How does a protein grip a surface where oily side chains lie among charges, mostly on loops? This site on a bacterial ParE-like toxin domain-containing protein mixes methionine, leucine, valine and aromatic rings with lysine, arginine and aspartate. The binder facing it is a nanobody.

Target sequence: MKSSTTQRFRERLAALPERIQREARESYRLFLTAPHSSSLRFKRVNRKRPYYSARVGRNYRVLGMLEDVTINWFWIGPHDEYDRLVAALN

Starting nanobody: QVQLQESGGGLVQPGGSLRLSCAASGFIDRIFLMYWVRQAPGEGREWVSVINVKTGKTYYADSVKGRFTIARDNVKNTLYLLMDSLKSDDTAVYYCAASTTDPRTGLVSEHWGQGTQVTVSS

Structure prediction before any mutation:
Amino acid sequence: MKSSTTQRFRERLAALPERIQREARESYRLFLTAPHSSSLRFKRVNRKRPYYSARVGRNYRVLGMLEDVTINWFWIGPHDEYDRLVAALN
Amino acid sequence: QVQLQESGGGLVQPGGSLRLSCAASGFIDRIFLMYWVRQAPGEGREWVSVINVKTGKTYYADSVKGRFTIARDNVKNTLYLLMDSLKSDDTAVYYCAASTTDPRTGLVSEHWGQGTQVTVSS
């Protein structure tokens, strides 16, 4: 599985605390080699559209869309904001 | 559970051809990607080719582009790798793999076959 990020994702990431930016880089590295790792909790989060999520550290999530064979990560944020966003997508 | 079983490996001379097969069984409707991965002696695993089973789109590593073809028979649930113009660097164990989504939890899992040996030697 291939992986990419949007410009908006990179801007959101750069605005987060430095610790979270480091954790995101670590999660990205792990995703490239072991996307099914239990620490990532990589999962599909919408039945109709191929939205997927993974963990960054304890309290952050990322959202992406599978386009062909590439996950395109478009959002990162705290878990409570993620819950509201996923609910709105359903 | 998804089960994958490869076949069709063997010994072939440089410039030769082989067709690998991978039969998928079990909860195959959960599969969204299938792919071939190879591992040469003393090396890490290298992805070779991938197909999105929902869209039919295919992708190839640069090392095999133009020589290998991935194809899937949706009726037989069988993945193929057609290998042409084989070189000694293609010598490896070739694994079939699949990514699945659990319909209850959404969690993604990876499933692997046992591998089939391909040896390219004069």
């Amino acid at each position: 599985m291939k992986s990419s990020t949007t410009q908006r994702f990179r801007e959101r990431l750069a605005a987060l605390p430095e610790r979270i930016q480091r954790e995101a880089r670590e999660s990205y590295r792990l995703f490239l080699t072991a996307p099914h790792s239990s620490s990532l909790r990589f999962k599909r989060v919408n039945r109709k559209r191929p939205y997927y999520s993974a963990r960054v550290g304890r309290n952050y999530r990322v959202l992406g869309m599978l386009e062909d064979v590439t996950i395109n990560w478009f959002w990162i944020g705290p878990h409570d904001e993620y819950d509201r966003l996923v609910a709105a997508l359903n | 559970q998804v089960q994958l079983q490869e076949s069709g490996g063997g010994l072939v001379q440089p410039g030769g051809s082989l067709r690998l097969s991978c039969a998928a069984s079990g909860f195959i409707d959960r599969i969204f990607l299938m792919y071939w991965v190879r591992q040469a002696p003393g090396e890490g695993r290298e992805w070779v080719s991938v197909i999105n089973v929902k869209t039919g789109k295919t992708y190839y590593a640069d090392s095999v582009k133009g020589r290998f073809t991935i194809a899937r028979d949706n009726v037989k649930n069988t993945l193929y790798l057609l290998m042409d113009s084989l070189k000694s660097d293609d010598t490896a164990v070739y694994y079939c793999a699949a990514s699945t989504t659990d319909p209850r939890t959404g969690l993604v899992s990876e499933h692997w076959g046992q591998g089939t040996q391909v040896t390219v030697s004069s």

All structures here are computed, and every verdict on binding is a prediction from a modelled interface rather than a measurement. Numbering is sequential along each chain, not by an antibody scheme.

Initially, the binder's CDR1 loop meets target Met1, Tyr52, Leu66 and Val69, CDR2 meets target Asp68 and Val69, and CDR3 lies chiefly along target His36 and Arg41 to Arg44. All replacements are in the binder. Each mutant is built on, and compared with, the best design so far: the incumbent.

## Mutant 1

What follows from changing tyrosine 59 to glutamate in CDR2 and leucine 107 to threonine in CDR3?

Result: The pair is predicted to be tolerated, and the incumbent stays. Glu59 keeps tyrosine's contact with target Val69 and adds a salt bridge to target Lys2, but the shorter Thr107 loses leucine's packing against target Arg41 and Lys43. Gain and loss may cancel.

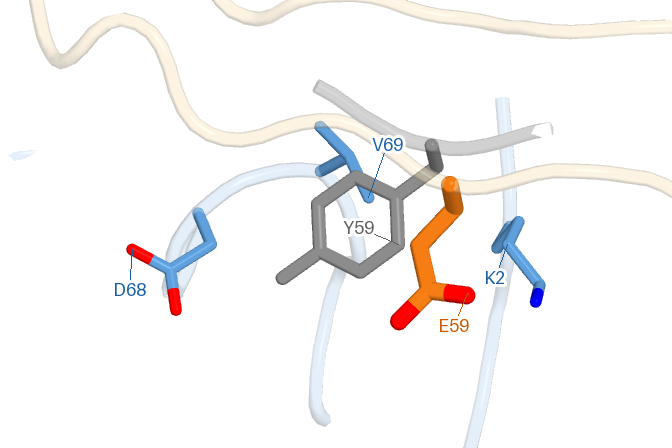
Tyrosine 59 (gray) to glutamate (orange), with target Lys2, Asp68 and Val69 in blue. Each close-up shows one of several predicted models, with close polar atoms joined by dashes; the description keeps to bonds found in a majority of the models.

## Mutant 2

Suppose all three loops change: leucine 33 to phenylalanine, lysine 57 to arginine, threonine 101 to leucine and leucine 107 to isoleucine?

Result: This is predicted to diminish binding greatly. No reliable pose emerges, so the new contacts are unknown. Phenylalanine may crowd the space Leu33 occupies against target Met1 and Val69, but any replacement could be responsible.

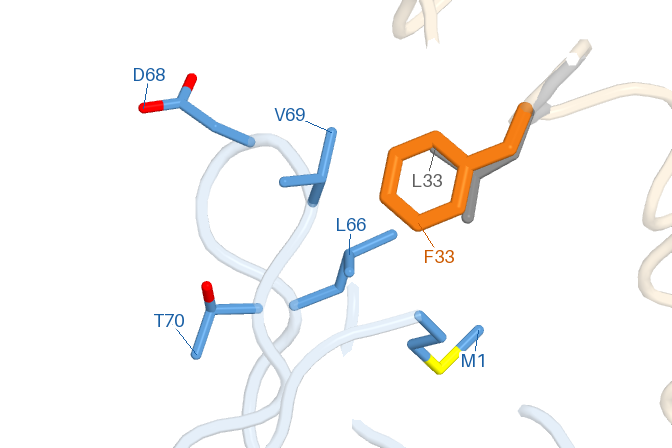
Leucine 33 to phenylalanine, overlaid on the earlier pose near target Met1 and Val69.

## Mutant 3

What about lysine 57 to isoleucine alone, in CDR2?

Result: It is predicted to be harmless, but is not retained. Both side chains rest against target Asp68, suggesting that lysine's positive charge contributes little here, despite its acidic neighbour.

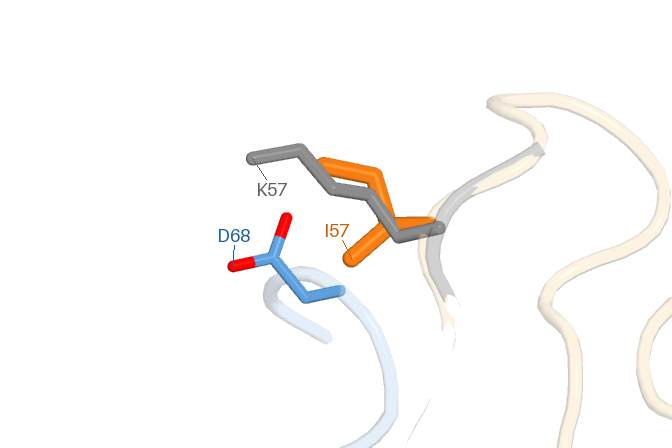
Lysine 57 to isoleucine beside target Asp68.

## Mutant 4

How do phenylalanine 32 to tyrosine in CDR1 and glycine 106 to arginine in CDR3 fare?

Result: They are expected to reduce affinity sharply. The complex cannot be modelled with confidence. Tyrosine would bring a hydroxyl where Phe32 meets hydrophobic target Met1, Tyr52 and Leu66. Arginine would bring bulk and like charge where Gly106 hydrogen-bonds to target Arg44's backbone. Either could be costly.

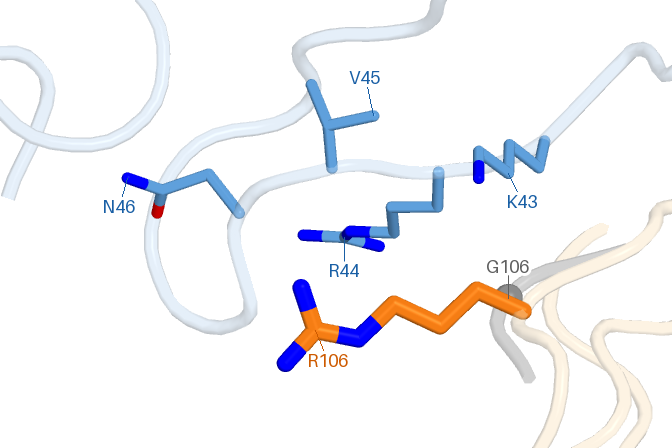
Glycine 106 to arginine near target Lys43 and Arg44.

## Mutant 5

What happens in CDR3 with leucine 107 to glutamine and glutamate 110 to glutamine?

Result: The pair is predicted to boost binding, and this mutant becomes the incumbent. Gln107 trades packing against target Arg41 and Lys43 for a hydrogen bond to target Phe42's backbone. Gln110 loses glutamate's hydrogen bond to target His36 but stays against it. The benefit may come from the new bond, the removed charge, or both.

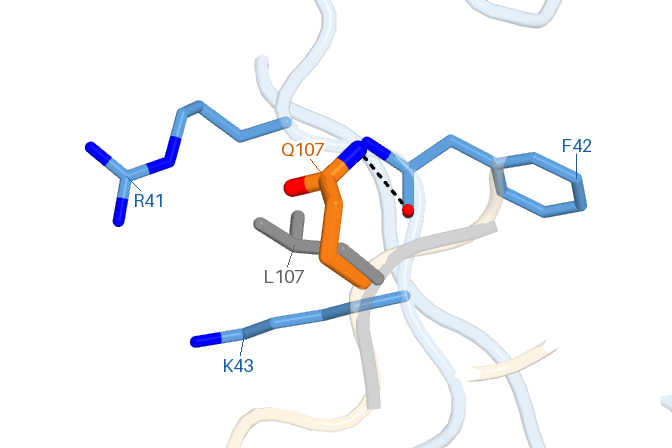
Leucine 107 to glutamine with target Arg41, Phe42 and Lys43.

## Mutant 6

And phenylalanine 32 to tyrosine with threonine 101 to glutamate in CDR3?

Result: The combination is predicted to be severely damaging. Thr101 touches target Arg44, so an acid might seem suitable, yet no dependable pose appears. The recurring Tyr32 is a suspect, though it is not isolated.

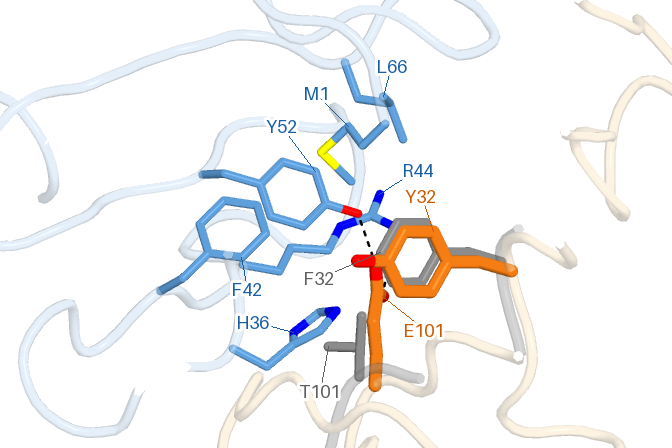
Phenylalanine 32 to tyrosine and threonine 101 to glutamate, with target Met1, Arg44, Tyr52 and Leu66.

## Mutant 7

What if two rings go, with phenylalanine 32 to isoleucine and tyrosine 59 to valine?

Result: Predicted affinity is about unchanged, and the incumbent stands. Ile32 keeps target Tyr52 but loses Met1 and Leu66, while Val59 keeps target Val69 but loses Lys2. New contacts may compensate: binder Tyr35 hydrogen-bonds to target Met1's backbone, and binder Thr101 reaches target Tyr52.

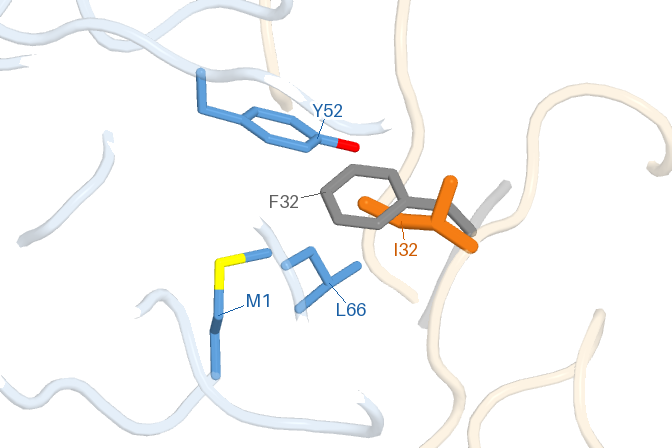
Phenylalanine 32 to isoleucine among target Met1, Tyr52 and Leu66.

## Mutant 8

Where does phenylalanine 32 to tyrosine lead when joined by valine 108 to asparagine in CDR3?

Result: Together they are expected to reduce affinity drastically. Val108 pairs its backbone with target Phe42 and nestles against target Phe42, Lys43 and Tyr52. A polar amide may suit that largely nonpolar patch poorly, but the pose is uncertain and Tyr32 again confounds the comparison.

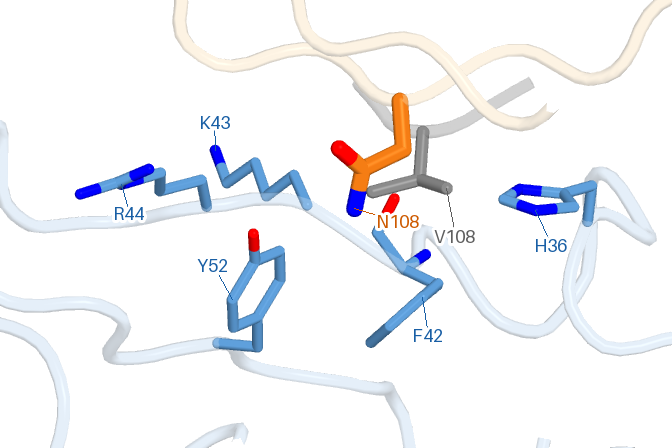
Valine 108 to asparagine near target Phe42, Lys43 and Tyr52.

## Mutant 9

What would you expect from phenylalanine 32 to leucine and tyrosine 35 to tryptophan in CDR1, plus lysine 57 to asparagine and glycine 106 to tyrosine?

Result: The set is predicted to be very harmful. Bulk may be unwelcome at position 35, which grazes target Met1, or at 106, beside target Arg44. Without a trustworthy pose, the cause stays open.

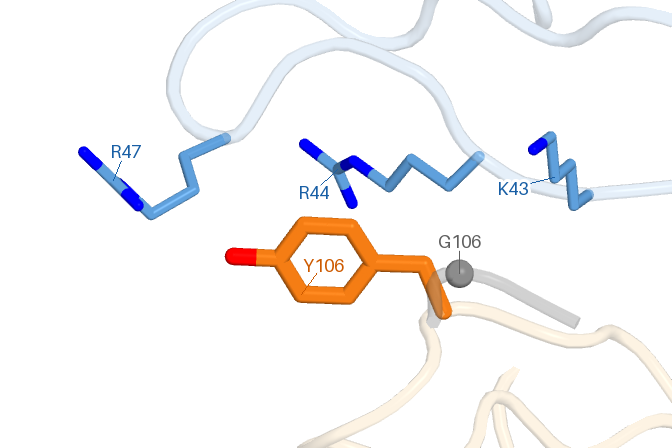
Glycine 106 to tyrosine with target Lys43, Arg44 and Arg47.

## Mutant 10

How about leucine 33 to tyrosine, valine 50 to phenylalanine, lysine 57 to arginine and glutamine 110 to histidine, across the three loops?

Result: These are predicted to diminish binding steeply. The binder cannot be placed reliably. Its Leu33 and Val50 both lean on target Val69, so two rings might overfill that space, though the other replacements could matter too.

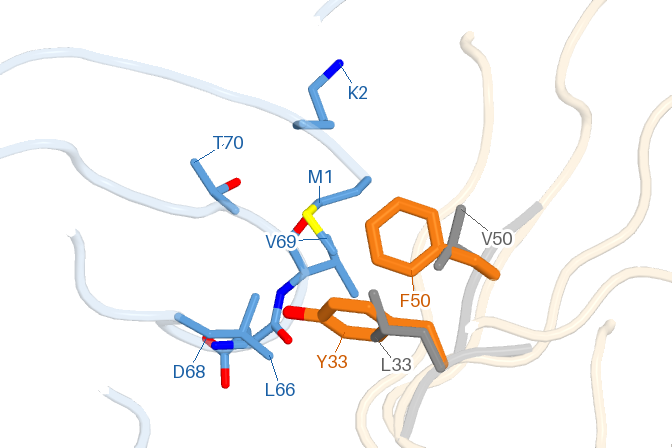
Leucine 33 to tyrosine and valine 50 to phenylalanine, overlaid on the earlier pose near target Met1 and Val69.

## Mutant 11

What does glutamine 110 to leucine do by itself in CDR3?

Result: It is expected to enhance affinity, and it carries forward. Leucine lies against target His36, as glutamine does, while binder Ser99 gains a hydrogen bond to that histidine and binder Val108 now touches it. A nonpolar neighbour plausibly covers the ring better and helps the loop settle around it.

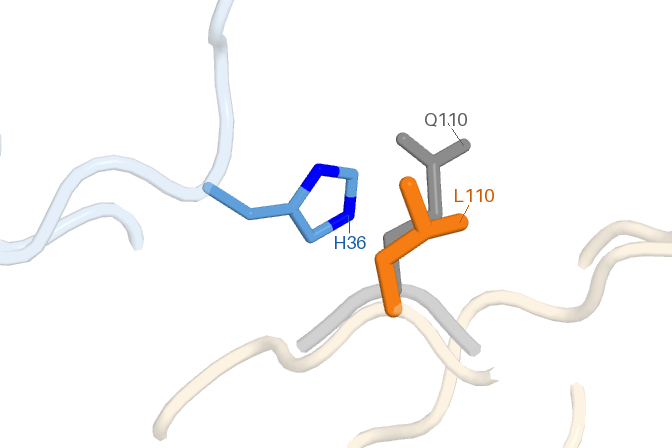
Glutamine 110 to leucine beside target His36.

## Mutant 12

Next door, what comes of serine 109 to tyrosine?

Result: The replacement is predicted to be tolerated, leaving the incumbent in place. Both residues merely brush target His36, so the added ring apparently finds nothing useful to cover.

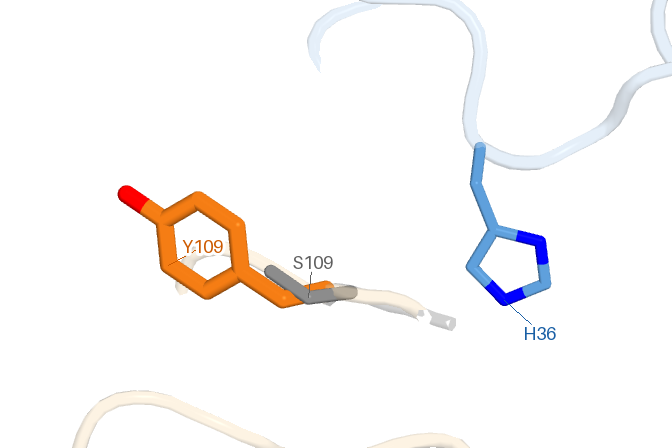
Serine 109 to tyrosine near target His36.

## Mutant 13

What if CDR2 takes threonine 58 to alanine and tyrosine 59 to lysine, while CDR3 takes serine 99 to methionine and glutamine 107 to leucine?

Result: The set is predicted to be advantageous, and all four carry forward. Met99 gives up serine's hydrogen bond to target His36 to lie against target Met1 and Pro35. Leu107 exchanges its bond to the target backbone for renewed packing against Arg41 and Lys43. Position 59 shifts from target Lys2 to Val69, and position 58 has no lasting contact either way.

Elsewhere, binder Trp47 meets target Lys2, while binder Thr101 and Val108 shed some contacts. Added hydrophobic packing may explain the gain, but no single replacement can claim it.

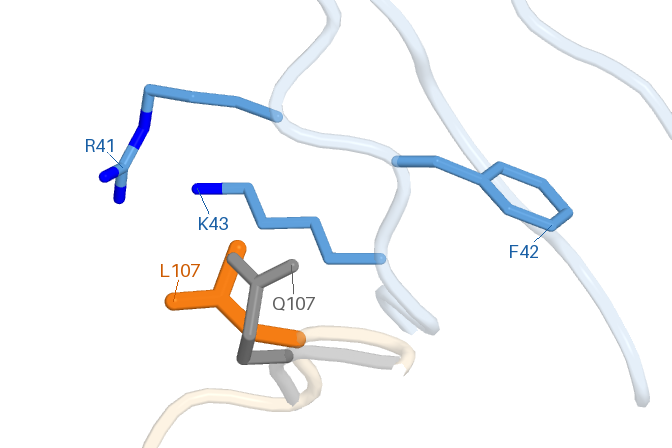
Glutamine 107 to leucine with target Arg41, Phe42 and Lys43.

## Mutant 14

How does the binder respond to valine 50 to tyrosine, isoleucine 51 to leucine and asparagine 52 to valine in CDR2, with serine 109 to threonine?

Result: The mutant is expected to have far lower affinity. No credible pose is found. Valine cannot reproduce binder Asn52's side-chain hydrogen bonding at target Asp68's backbone, and tyrosine might crowd target Val69; both explanations are conjecture.

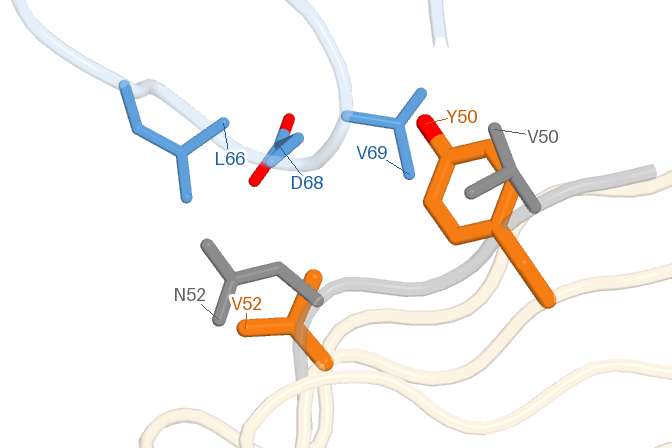
Asparagine 52 to valine and valine 50 to tyrosine near target Leu66, Asp68 and Val69.

## Mutant 15

What of threonine 101 to methionine and leucine 107 to tyrosine, both in CDR3?

Result: They are predicted to diminish binding. Met101 presses against target Arg44, which threonine only skims, and Tyr107 keeps leucine's contacts while adding a hydrogen bond to target Arg41. These contacts do not explain the loss.

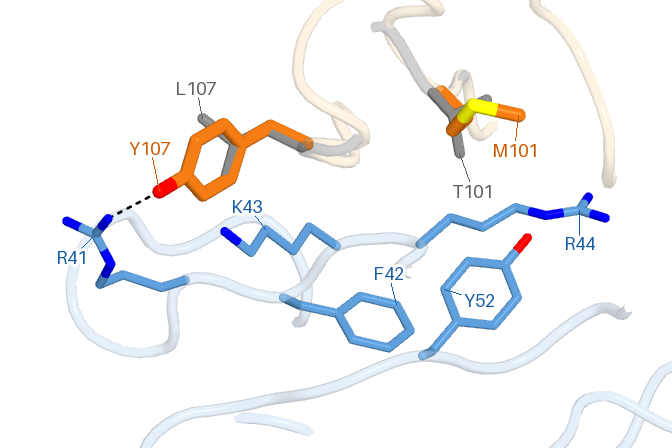
Leucine 107 to tyrosine and threonine 101 to methionine, with target Arg41, Lys43 and Arg44.

## Mutant 16

And methionine 99 to leucine with serine 109 to alanine, in the same loop?

Result: The pair is predicted to be harmless, though the incumbent remains. Leu99 holds target Met1 but loses Pro35, position 109 still only grazes target His36, and binder Lys59 gains contact with target Lys2. Another hydrophobic side chain seems adequate at 99.

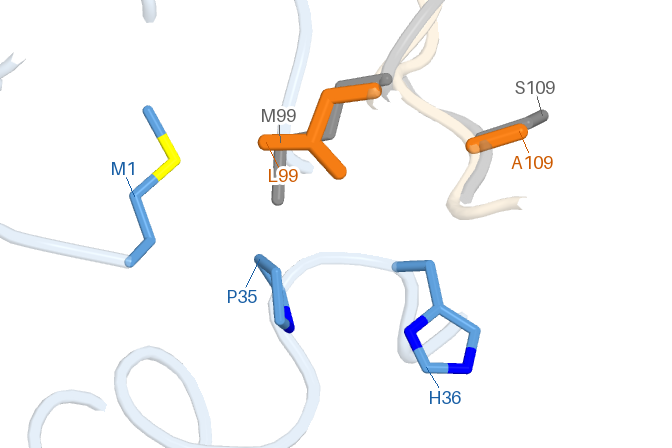
Methionine 99 to leucine and serine 109 to alanine near target Met1, Pro35 and His36.

## Mutant 17

What follows from asparagine 52 to methionine in CDR2 and serine 109 to asparagine?

Result: This is predicted to be harmful. Met52 reaches target Leu66 and Val69 but forfeits the hydrogen bond to target Asp68's backbone. Position 109 loses only a faint touch on target His36, so the missing bond is the likelier cause.

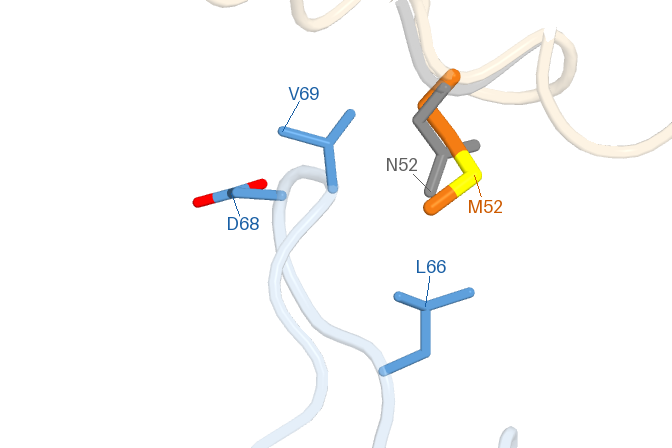
Asparagine 52 to methionine with target Leu66, Asp68 and Val69.

## Mutant 18

How do isoleucine 51 to methionine and lysine 59 to aspartate fare in CDR2?

Result: They are expected to enhance affinity, and both are kept. Asp59 leaves target Val69 for a salt bridge with target Lys2, while position 51 stays peripheral. Binder Thr55 gains a hydrogen bond to target Asp68. Against this, binder Leu33 and Trp47 lose contacts, and framework Lys65 sits near the like-charged target Lys2. The charge reversal probably drives the gain, although it is not tested alone.

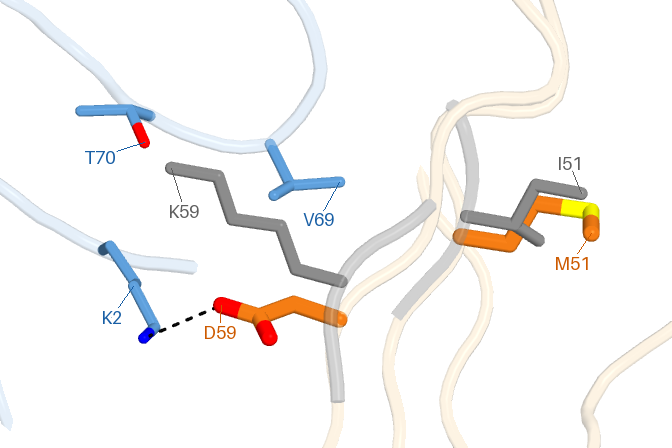
Lysine 59 to aspartate and isoleucine 51 to methionine near target Lys2 and Val69.

## Mutant 19

What happens with glycine 106 to alanine and leucine 110 to asparagine in CDR3?

Result: The pair is predicted to be damaging. Ala106 keeps the backbone bond to target Arg44, and Asn110 still touches target His36, but binder Tyr35 and Thr55 lose hydrogen bonds to target Met1 and Asp68, respectively. The added methyl may shift the binder, or the amide may cover histidine less well than leucine.

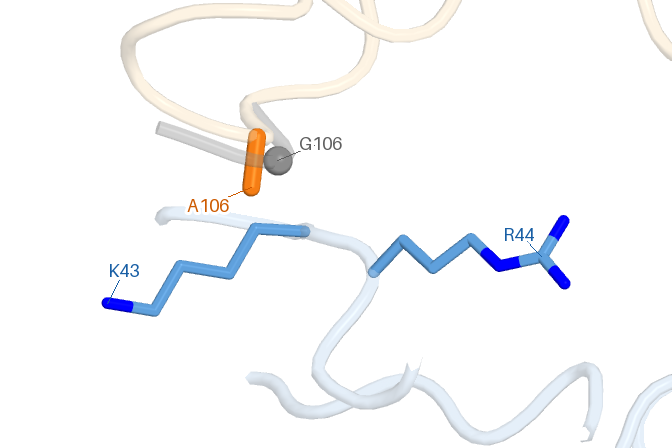
Glycine 106 to alanine beside target Lys43 and Arg44.

## What does this target want?

The best design is mutant 18, predicted to bind far better than the start. It carries isoleucine 51 to methionine, threonine 58 to alanine, tyrosine 59 to aspartate, serine 99 to methionine and glutamate 110 to leucine.

Final nanobody: QVQLQESGGGLVQPGGSLRLSCAASGFIDRIFLMYWVRQAPGEGREWVSVMNVKTGKADYADSVKGRFTIARDNVKNTLYLLMDSLKSDDTAVYYCAAMTTDPRTGLVSLHWGQGTQVTVSS

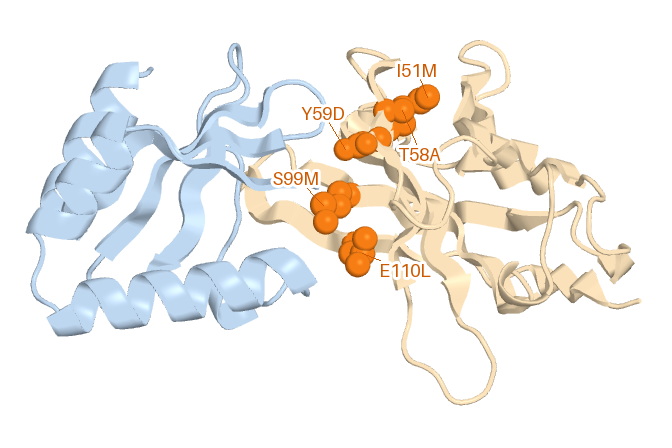
The final complex, with the target pale blue, the binder pale orange and side chains differing from the start as orange spheres.

The predictions favor a CDR3 that pairs backbone with backbone, through Gly106 to target Arg44 and Val108 to target Phe42, surrounded by nonpolar side chains. Leucine at 110, against target His36, is the only gain isolated by a single replacement. Methionine or leucine at 99 covers target Met1, and Leu107 lies along target Arg41 and Lys43, though glutamine also serves there.

In the other loops, they favor a nonpolar residue at 32 against target Tyr52, with modestly sized Leu33 and Val50 against target Met1 and Val69. Polar groups belong where they have partners: binder Tyr35 with target Met1's backbone, binder Asn52 and Thr55 with target Asp68, and an acid at 59 with target Lys2. Binder positions 57 and 109 allow some variation.

The predictions argue against tyrosine at 32, aromatic rings at 33 and 50, losing Asn52, enlarging Gly106 and making position 108 polar. Each of these warnings rests on mutants with several replacements, so each remains an inference.